The target is a Roadblock/LAMTOR2 domain-containing protein from Candidatus Lokiarchaeota.

Target sequence: MRFLKEKKEIKSSLEELLKNVMDDVKEIEAAQITADTGQALASILPSDVDDMRFAAITAALCSLSERAISEMGLGEMEQAYVKGKKGYILVLHAGEDQILTVSTTDKVKLAPILFKHYKPFNDDDENLISSEASL

Starting binder sequence: MEKLSDKDIQGLGSALIVKALFLISKIEDGEPVSIESIKSTLELIRKLKEMSSKPKLKEYFEERIEDIEEMIKEIEEQ

Structure prediction before any mutation:
């Protein structure tokens, strides 16, 4: 009896790990890691949601939000928040080249804690020299 | 486990940080979430930090772990 070796893909491993993260928190209904180019890198989405289309939508939202923050001189965009009647979508920078998107029900208080405590990865730590914390 | 790229580590680490913050929010709302589940999440972030070959990413994870540990300490004081 001889088995053919199963192929294992890094994308498969990343999505399995992302799923394990989400399984403990049922209020999180979807999560997606997206490259800033719009490529979906790992997706845990409802079956009726197209991975590529959703990734493109969130990348565009992130780009517009980044431009708006920059135009107002408010530093670098860290997160965008879209509230719907049945829940909300949080679009978070996860480094300069990635976006983390999380969809939740309206019963979850995730947005207030993320507004206060989430700090995205940034290769350039120039933001750490802000004088506000030292005053 | 197959080798994860630093890009994969960055994305998954960010997801784990969000999970840890969400668990803290549930405790603040009075839900029966154990502090051990937050600590288990932090251990996964530590493993990702050890796997990364990018010094700034390692430093980022360490800082986020410290922030979350301070939040746990505040919860335990209540």
């Amino acid at each position: 009896m001889r088995f053919l070796k199963e192929k294992k893909e890094i994308k498969s491993s990343l999505e399995e790990l992302l799923k394990n993260v989400m399984d403990d928190v049922k209020e999180i209904e979807a999560a997606q890691i997206t490259a800033d180019t719009g490529q979906a890198l790992a997706s845990i989405l409802p079956s009726d949601v197209d991975d590529m289309r959703f990734a493109a939508i969130t990348a565009a939202l992130c780009s517009l939000s980044e431009r708006a923050i920059s135009e107002m001189g408010l530093g670098e965009m860290e997160q965008a928040y879209v509230k719907g009647k049945k829940g909300y979508i949080l679009v978070l920078h996860a480094g300069e080249d990635q976006i983390l998107t999380v969809s939740t029900t309206d019963k979850v208080k995730l947005a207030p804690i993320l507004f206060k405590h989430y700090k995205p990865f940034n290769d350039d730590d120039e933001n750490l020299i802000s004088s506000e914390a030292s005053l | 486990m197959e080798k994860l790229s630093d890009k994969d580590i960055q994305g998954l680490g960010s997801a784990l940080i969000v999970k840890a913050l969400f668990l803290i929010s549930k405790i603040e709302d009075g839900e029966p979430v154990s502090i051990e589940s937050i600590k288990s999440t932090l251990e996964l972030i530590r493993k990702l930090k050890e796997m990364s070959s990018k010094p700034k990413l390692k430093e980022y994870f360490e800082e986020r772990i410290e922030d979350i540990e301070e939040m746990i300490k505040e919860i335990e004081e209540q």

All structures and binding effects described here are computed predictions, not measurements.

## Variant 1

Problem: The binder's first helix changes K to H at position 7, L to I at 16 and F to E at 22. K7 touches target Q98, L16 meets target V21, and F22 rests against target V25, E27, V108 and L110. What follows?

Solution: Predicted binding is greatly reduced, with no reliable placement of the binder. A negative charge among greasy residues and beside target E27 is a plausible culprit, though the edits are not separated.

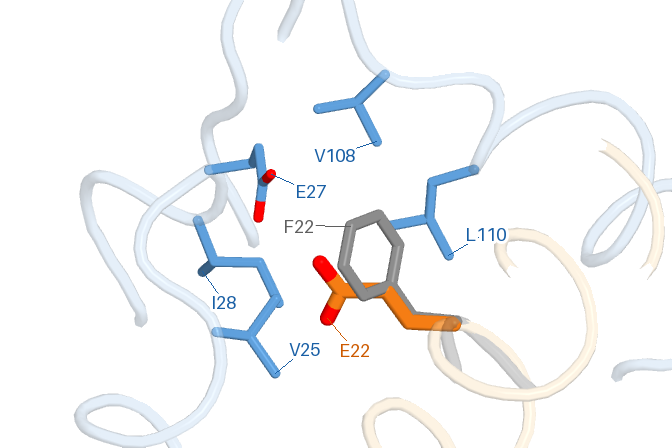
F to E at position 22, overlaid on the parent's pose near target V25, E27 and L110, with the old side chain gray, the new orange and target residues blue. Here and below, any dashes link polar atoms that lie close in one sampled model; some don't hold up in repeat predictions, and the text doesn't count them.

## Variant 2

Problem: What happens with E to K at position 2 and D to F at 29? Loop residue E2 has no lasting partner, and D29 grazes target K109.

Solution: Predicted binding is essentially unchanged. K2 brushes target S13 and F29 leans on target K109, contacts probably too peripheral to matter.

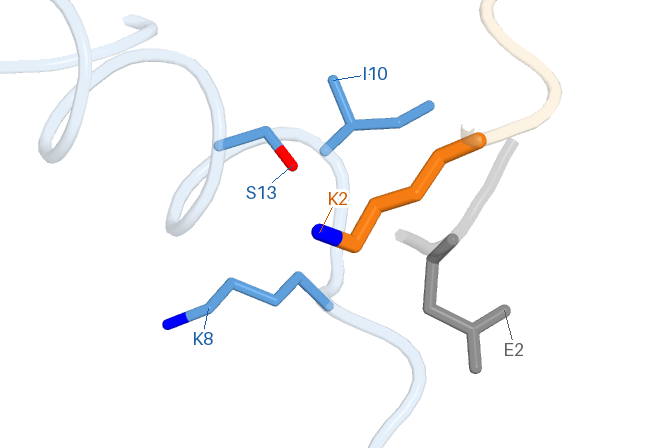
E to K at position 2, with target K8, I10 and S13.

## Variant 3

Problem: Binder K19 lies against target V21 and V25 and forms a salt bridge with D24; loop residue K54 pairs with target D123. What comes of K to A at position 19 and K to S at 54?

Solution: Predicted binding is reduced. A19 keeps only target V21 and S54 loses steady contact, so the missing charge pairs are the likely cost.

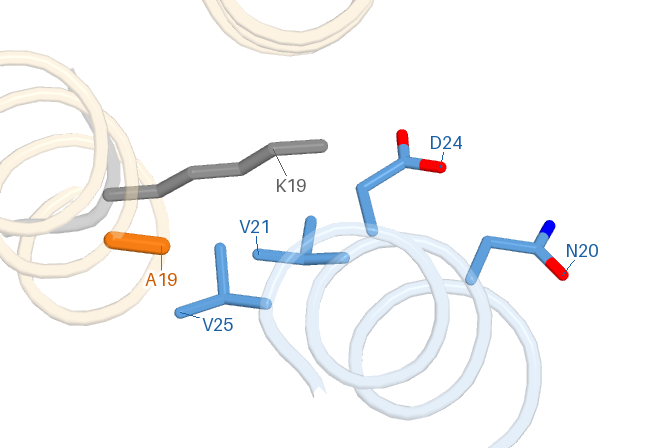
K to A at position 19, with target V21, D24 and V25.

## Variant 4

Problem: Now take K to L at position 19, the partner of target D24, and R to K at 64, which touches the like-charged target K119. How do they fare?

Solution: Predicted binding is sharply reduced, and no dependable pose emerges. Leucine cannot pair with D24 either, but the extra damage remains unexplained.

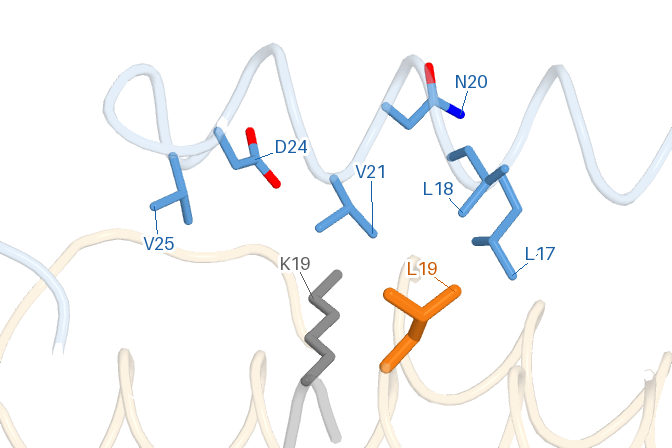
K to L at position 19, with target V21, D24 and V25.

## Variant 5

Problem: Binder I24 and S25 both touch target I113, and S25 hydrogen-bonds to the target's K109 backbone. What about I to H at position 24 and S to F at 25?

Solution: The pair reduces predicted binding. F25 reaches target I113 and H117, but the hydrogen bond goes and H24 loses contact. The ring may be too bulky here.

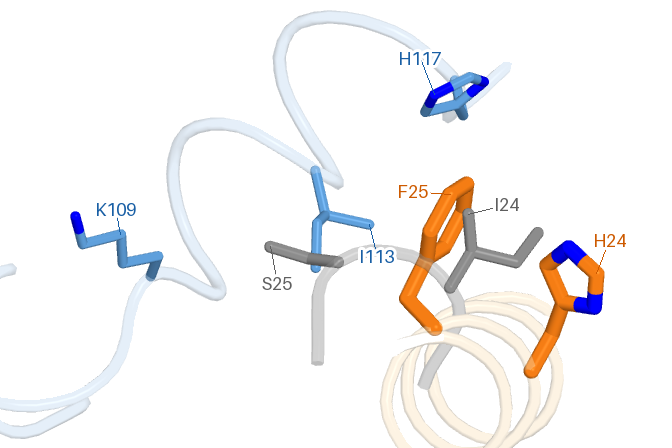
I to H at position 24 and S to F at 25, with target K109, I113 and H117.

## Variant 6

Problem: Consider F to L at position 22, beside target V25, E27, V108 and L110, and L to M at 23, which skims target V25. What do these conservative edits do?

Solution: Predicted binding is reduced. L22 touches target V25, I28, L110 and L114, while M23 still only skims V25. Leucine may fill the site less well than a broad ring.

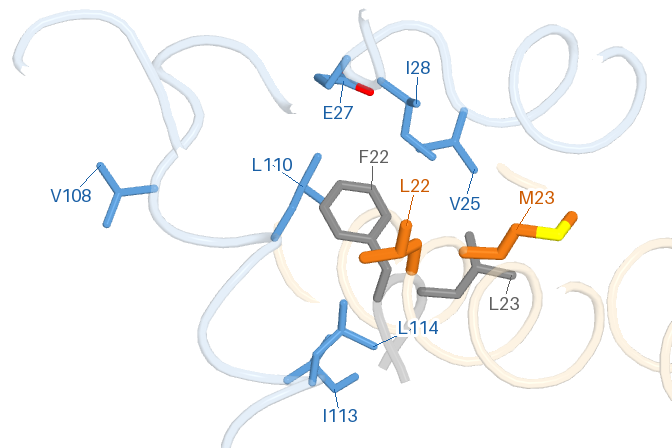
F to L at position 22 and L to M at 23, with target V25, I28, L110 and L114.

## Variant 7

Problem: Binder Q10 touches target A94 and F121 and hydrogen-bonds to D97 and the A94 backbone; S14 grazes target A94, L100 and Y118. What results from Q to I at position 10 and S to A at 14?

Solution: Predicted binding is improved, and this variant becomes the parent sequence. I10 contacts target A94, Q98 and F121, and A14 settles against A94 and L100. Nonpolar packing apparently outweighs the lost hydrogen bonds.

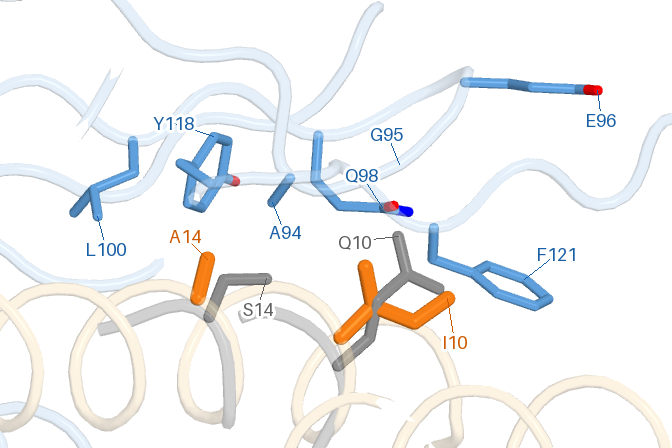
Q to I at position 10 and S to A at 14, with target A94, Q98, L100 and F121.

## Variant 8

Problem: Binder A14 sits on target A94 and L100, and F22 now meets target V25, I28, V108 and L110. How do A to D at position 14 and F to R at 22 compare?

Solution: Predicted binding is greatly reduced, leaving the pose uncertain. Both edits put charges against nonpolar surfaces, where shedding water is probably costly.

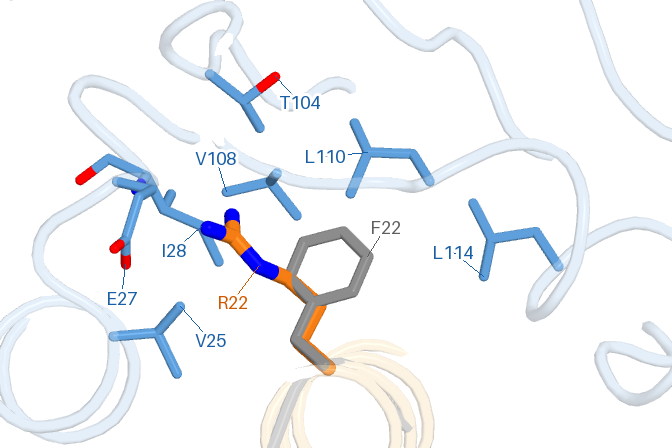
F to R at position 22, overlaid on the parent's pose near target V25, I28, V108 and L110.

## Variant 9

Problem: In the binder's third helix, L57 touches target F121, while Y60 lies along target K119, P120 and F121 and hydrogen-bonds to the K119 backbone. What about L to F at position 57 and Y to F at 60?

Solution: The result is a large reduction in predicted binding. Both rings touch target F121, but F60 cannot make the hydrogen bond. That loss, or crowding by F57, may be responsible.

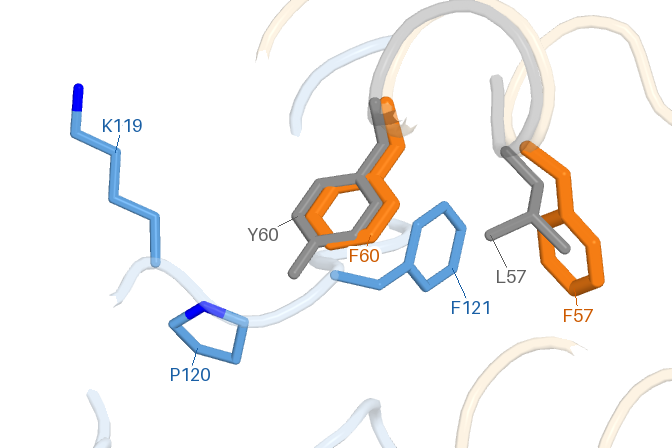
L to F at position 57 and Y to F at 60, with target K119, P120 and F121.

## Variant 10

Problem: What follows from I to G at position 10, which contacts target A94, Q98 and F121, and M to Y at 71, which touches target H117?

Solution: Predicted binding is reduced, although Y71 adds a hydrogen bond to H117. G10 merely brushes target A94 and G95; glycine likely leaves a gap and loosens the helix.

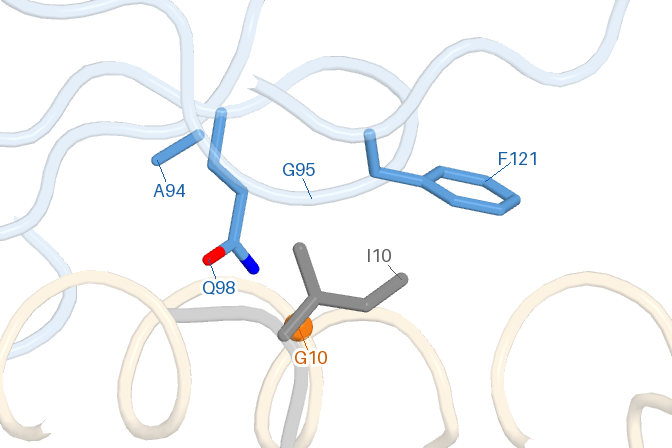
I to G at position 10, with target A94, G95, Q98 and F121.

## Variant 11

Problem: Binder A15 touches target L100, and D29 grazes target K109. What do A to F at position 15 and D to E at 29 bring?

Solution: They improve predicted binding, and both enter the parent sequence. F15 nestles among target L18, V21, M22, I28, A31, L100 and V102, while E29 touches target V108. Filling that hydrophobic pocket is the likelier reason, though neither edit is tested alone.

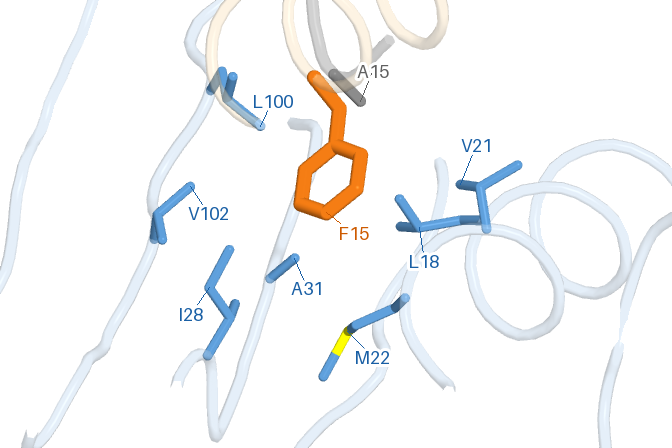
A to F at position 15, with target L18, V21, M22, I28, L100 and V102.

## Variant 12

Problem: Take L to F at position 21, L to Y at 23 and Y to K at 60. L21 meets target I113, L114, H117 and Y118, L23 skims target V25, and Y60 lies along target K119 to F121. What is the effect?

Solution: Predicted binding is improved, so all three join the parent sequence. F21 keeps the same partners and Y23 rests on V25. K60 touches target F121, hydrogen-bonds to the N122 backbone and pairs with D125. Fuller packing and the new charge pair may both contribute.

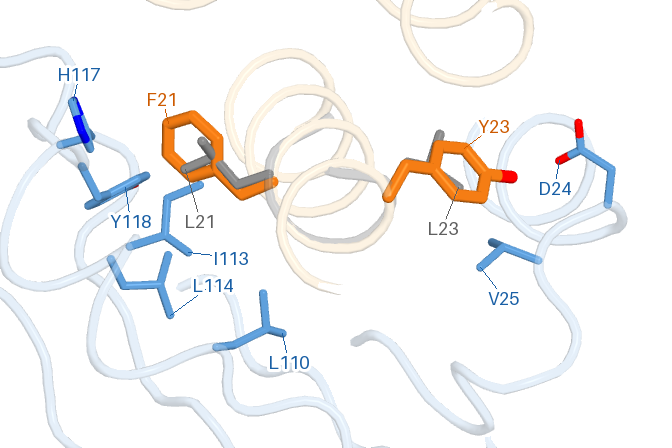
L to F at position 21 and L to Y at 23, with target V25, I113, L114, H117 and Y118.

## Variant 13

Problem: Binder L16 rests on target V21, and E29 now hydrogen-bonds to the target's K109 backbone. What happens with L to Q at position 16 and E to D at 29?

Solution: Predicted binding is much reduced. Q16 hardly reaches V21, and the shorter D29 loses the hydrogen bond. Either loss could matter on this evidence.

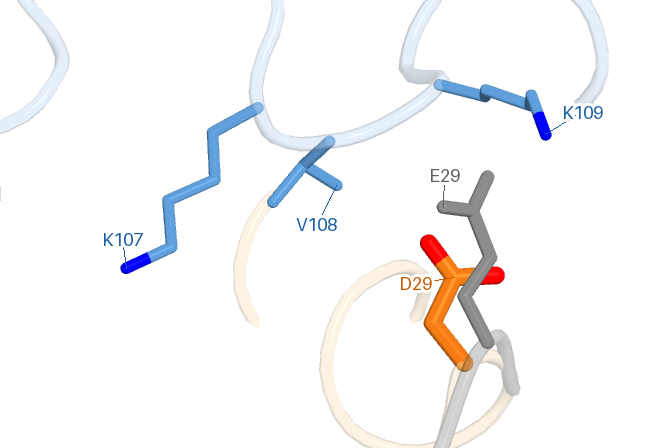
E to D at position 29, with target K107, V108 and K109.

## Variant 14

Problem: Binder E2 has no steady partner, S25 now only grazes target V108, K109, L110 and I113, and M71 touches target H117. How do E to P at position 2, S to A at 25 and M to L at 71 fare?

Solution: Predicted binding is about the same, and the parent sequence stays. P2 touches target S13, while A25 and L71 keep the old contacts, suggesting these sites tolerate such swaps.

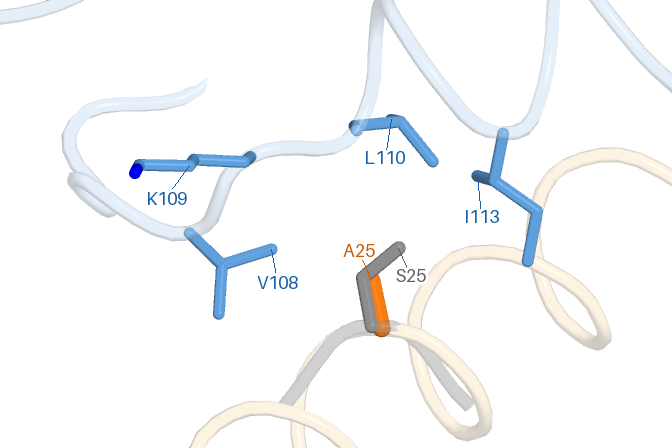
S to A at position 25, with target V108, K109, L110 and I113.

## Variant 15

Problem: What if S to A at position 25, lightly touching target V108 to L110 and I113, accompanies E to D at 29, the partner of the target's K109 backbone?

Solution: Predicted binding is effectively unchanged. A25 lies against target V108 and L110, and D29 just brushes V108. The hydrogen bond seems dispensable, which points to Q16 as the main liability in variant 13.

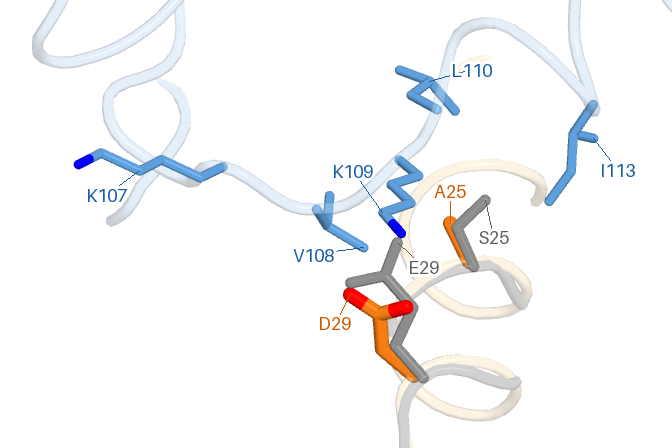
S to A at position 25 and E to D at 29, with target V108, K109 and L110.

## Variant 16

Problem: Binder K7 touches target Q98 and bonds to it through the backbone; K19 pairs with target D24, touches V25 and bonds to the V21 backbone. What about K to E at position 7 and K to A at 19?

Solution: Predicted binding is reduced. E7 still touches Q98 but loses the hydrogen bond, and A19 only skims V21 and V25. Every variant lacking K19 fares worse, which suggests its salt bridge matters, although other edits always accompany it.

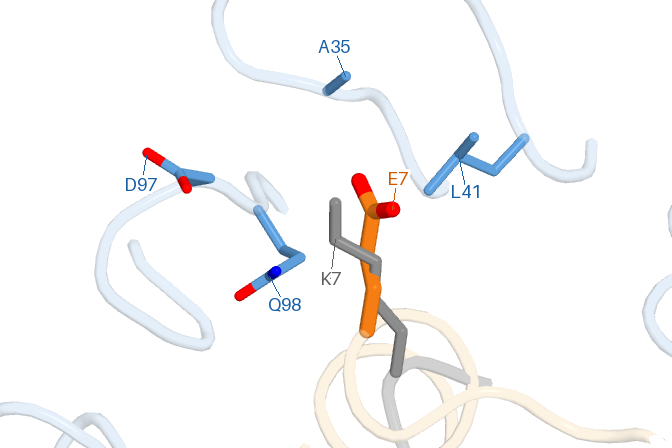
K to E at position 7, with target D97 and Q98.

## Variant 17

Problem: In the binder's second helix, L44 grazes target V21 and K47 has no steady partner. What comes of L to V at position 44 and K to Y at 47?

Solution: Predicted binding is greatly reduced. Neither new residue holds a target contact, so the interface offers little explanation; the binder's own fold may be disturbed.

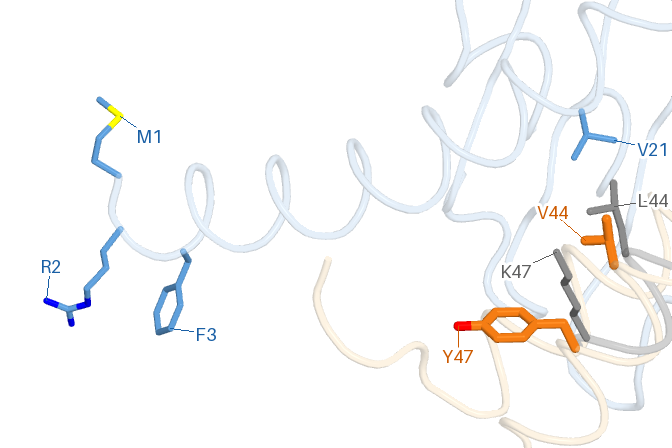
L to V at position 44 and K to Y at 47, with target M1, R2, F3 and V21.

## Variant 18

Problem: Binder K26 pairs with target E27 and D106 and touches V108, while F61 meets target F121. What follows from K to R at position 26 and F to M at 61?

Solution: Predicted binding is virtually unchanged, and neither edit is kept. R26 retains the E27 salt bridge and M61 still touches F121, probably preserving what counts.

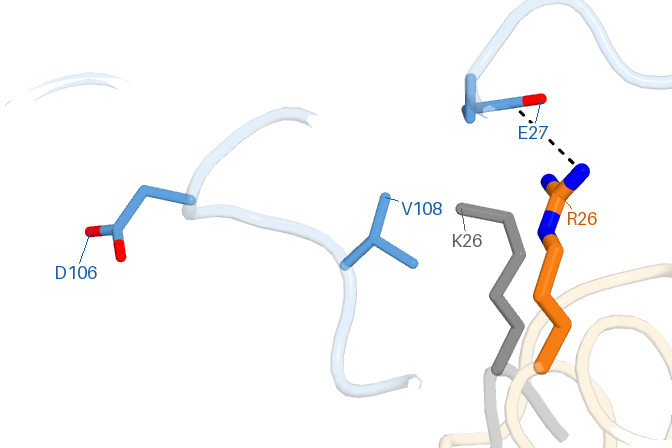
K to R at position 26, with target E27, D106 and V108.

## What the target favors

The best design is variant 12, which also carries the edits of variants 7 and 11. Its predicted binding is greatly improved over the start.

Final binder sequence: MEKLSDKDIIGLGAFLIVKAFFYISKIEEGEPVSIESIKSTLELIRKLKEMSSKPKLKEKFEERIEDIEEMIKEIEEQ

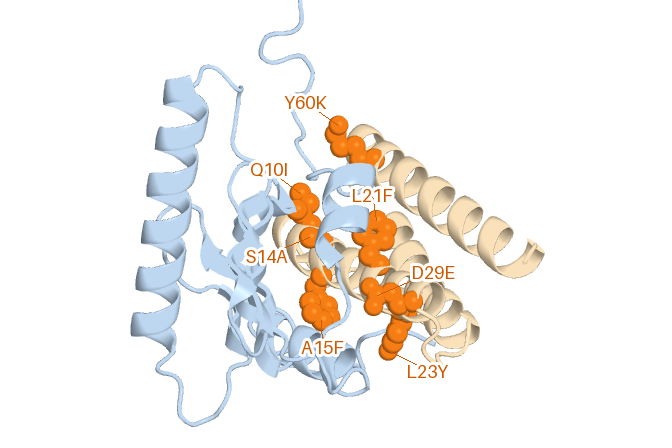
The final complex, with the target pale blue, the binder pale orange and side chains that differ from the start as orange spheres.

The predictions favor a hydrophobic face on the binder's first helix: I10 and a small A14 by target A94, F15 in the pocket around target L100, L16 on target V21, F21 against target I113 to Y118, and F22 and Y23 by target V25. Around this face, they favor positive side chains near target acids: K19 for D24, K or R at 26 for E27, and K60 for D125.

They disfavor charges at binder positions 14 and 22, glycine at 10, glutamine at 16, losing K19, and the combined edits tried at 24 and 25, 57 and 60, and 44 and 47. Because edits always come in groups, each single-residue preference remains an inference.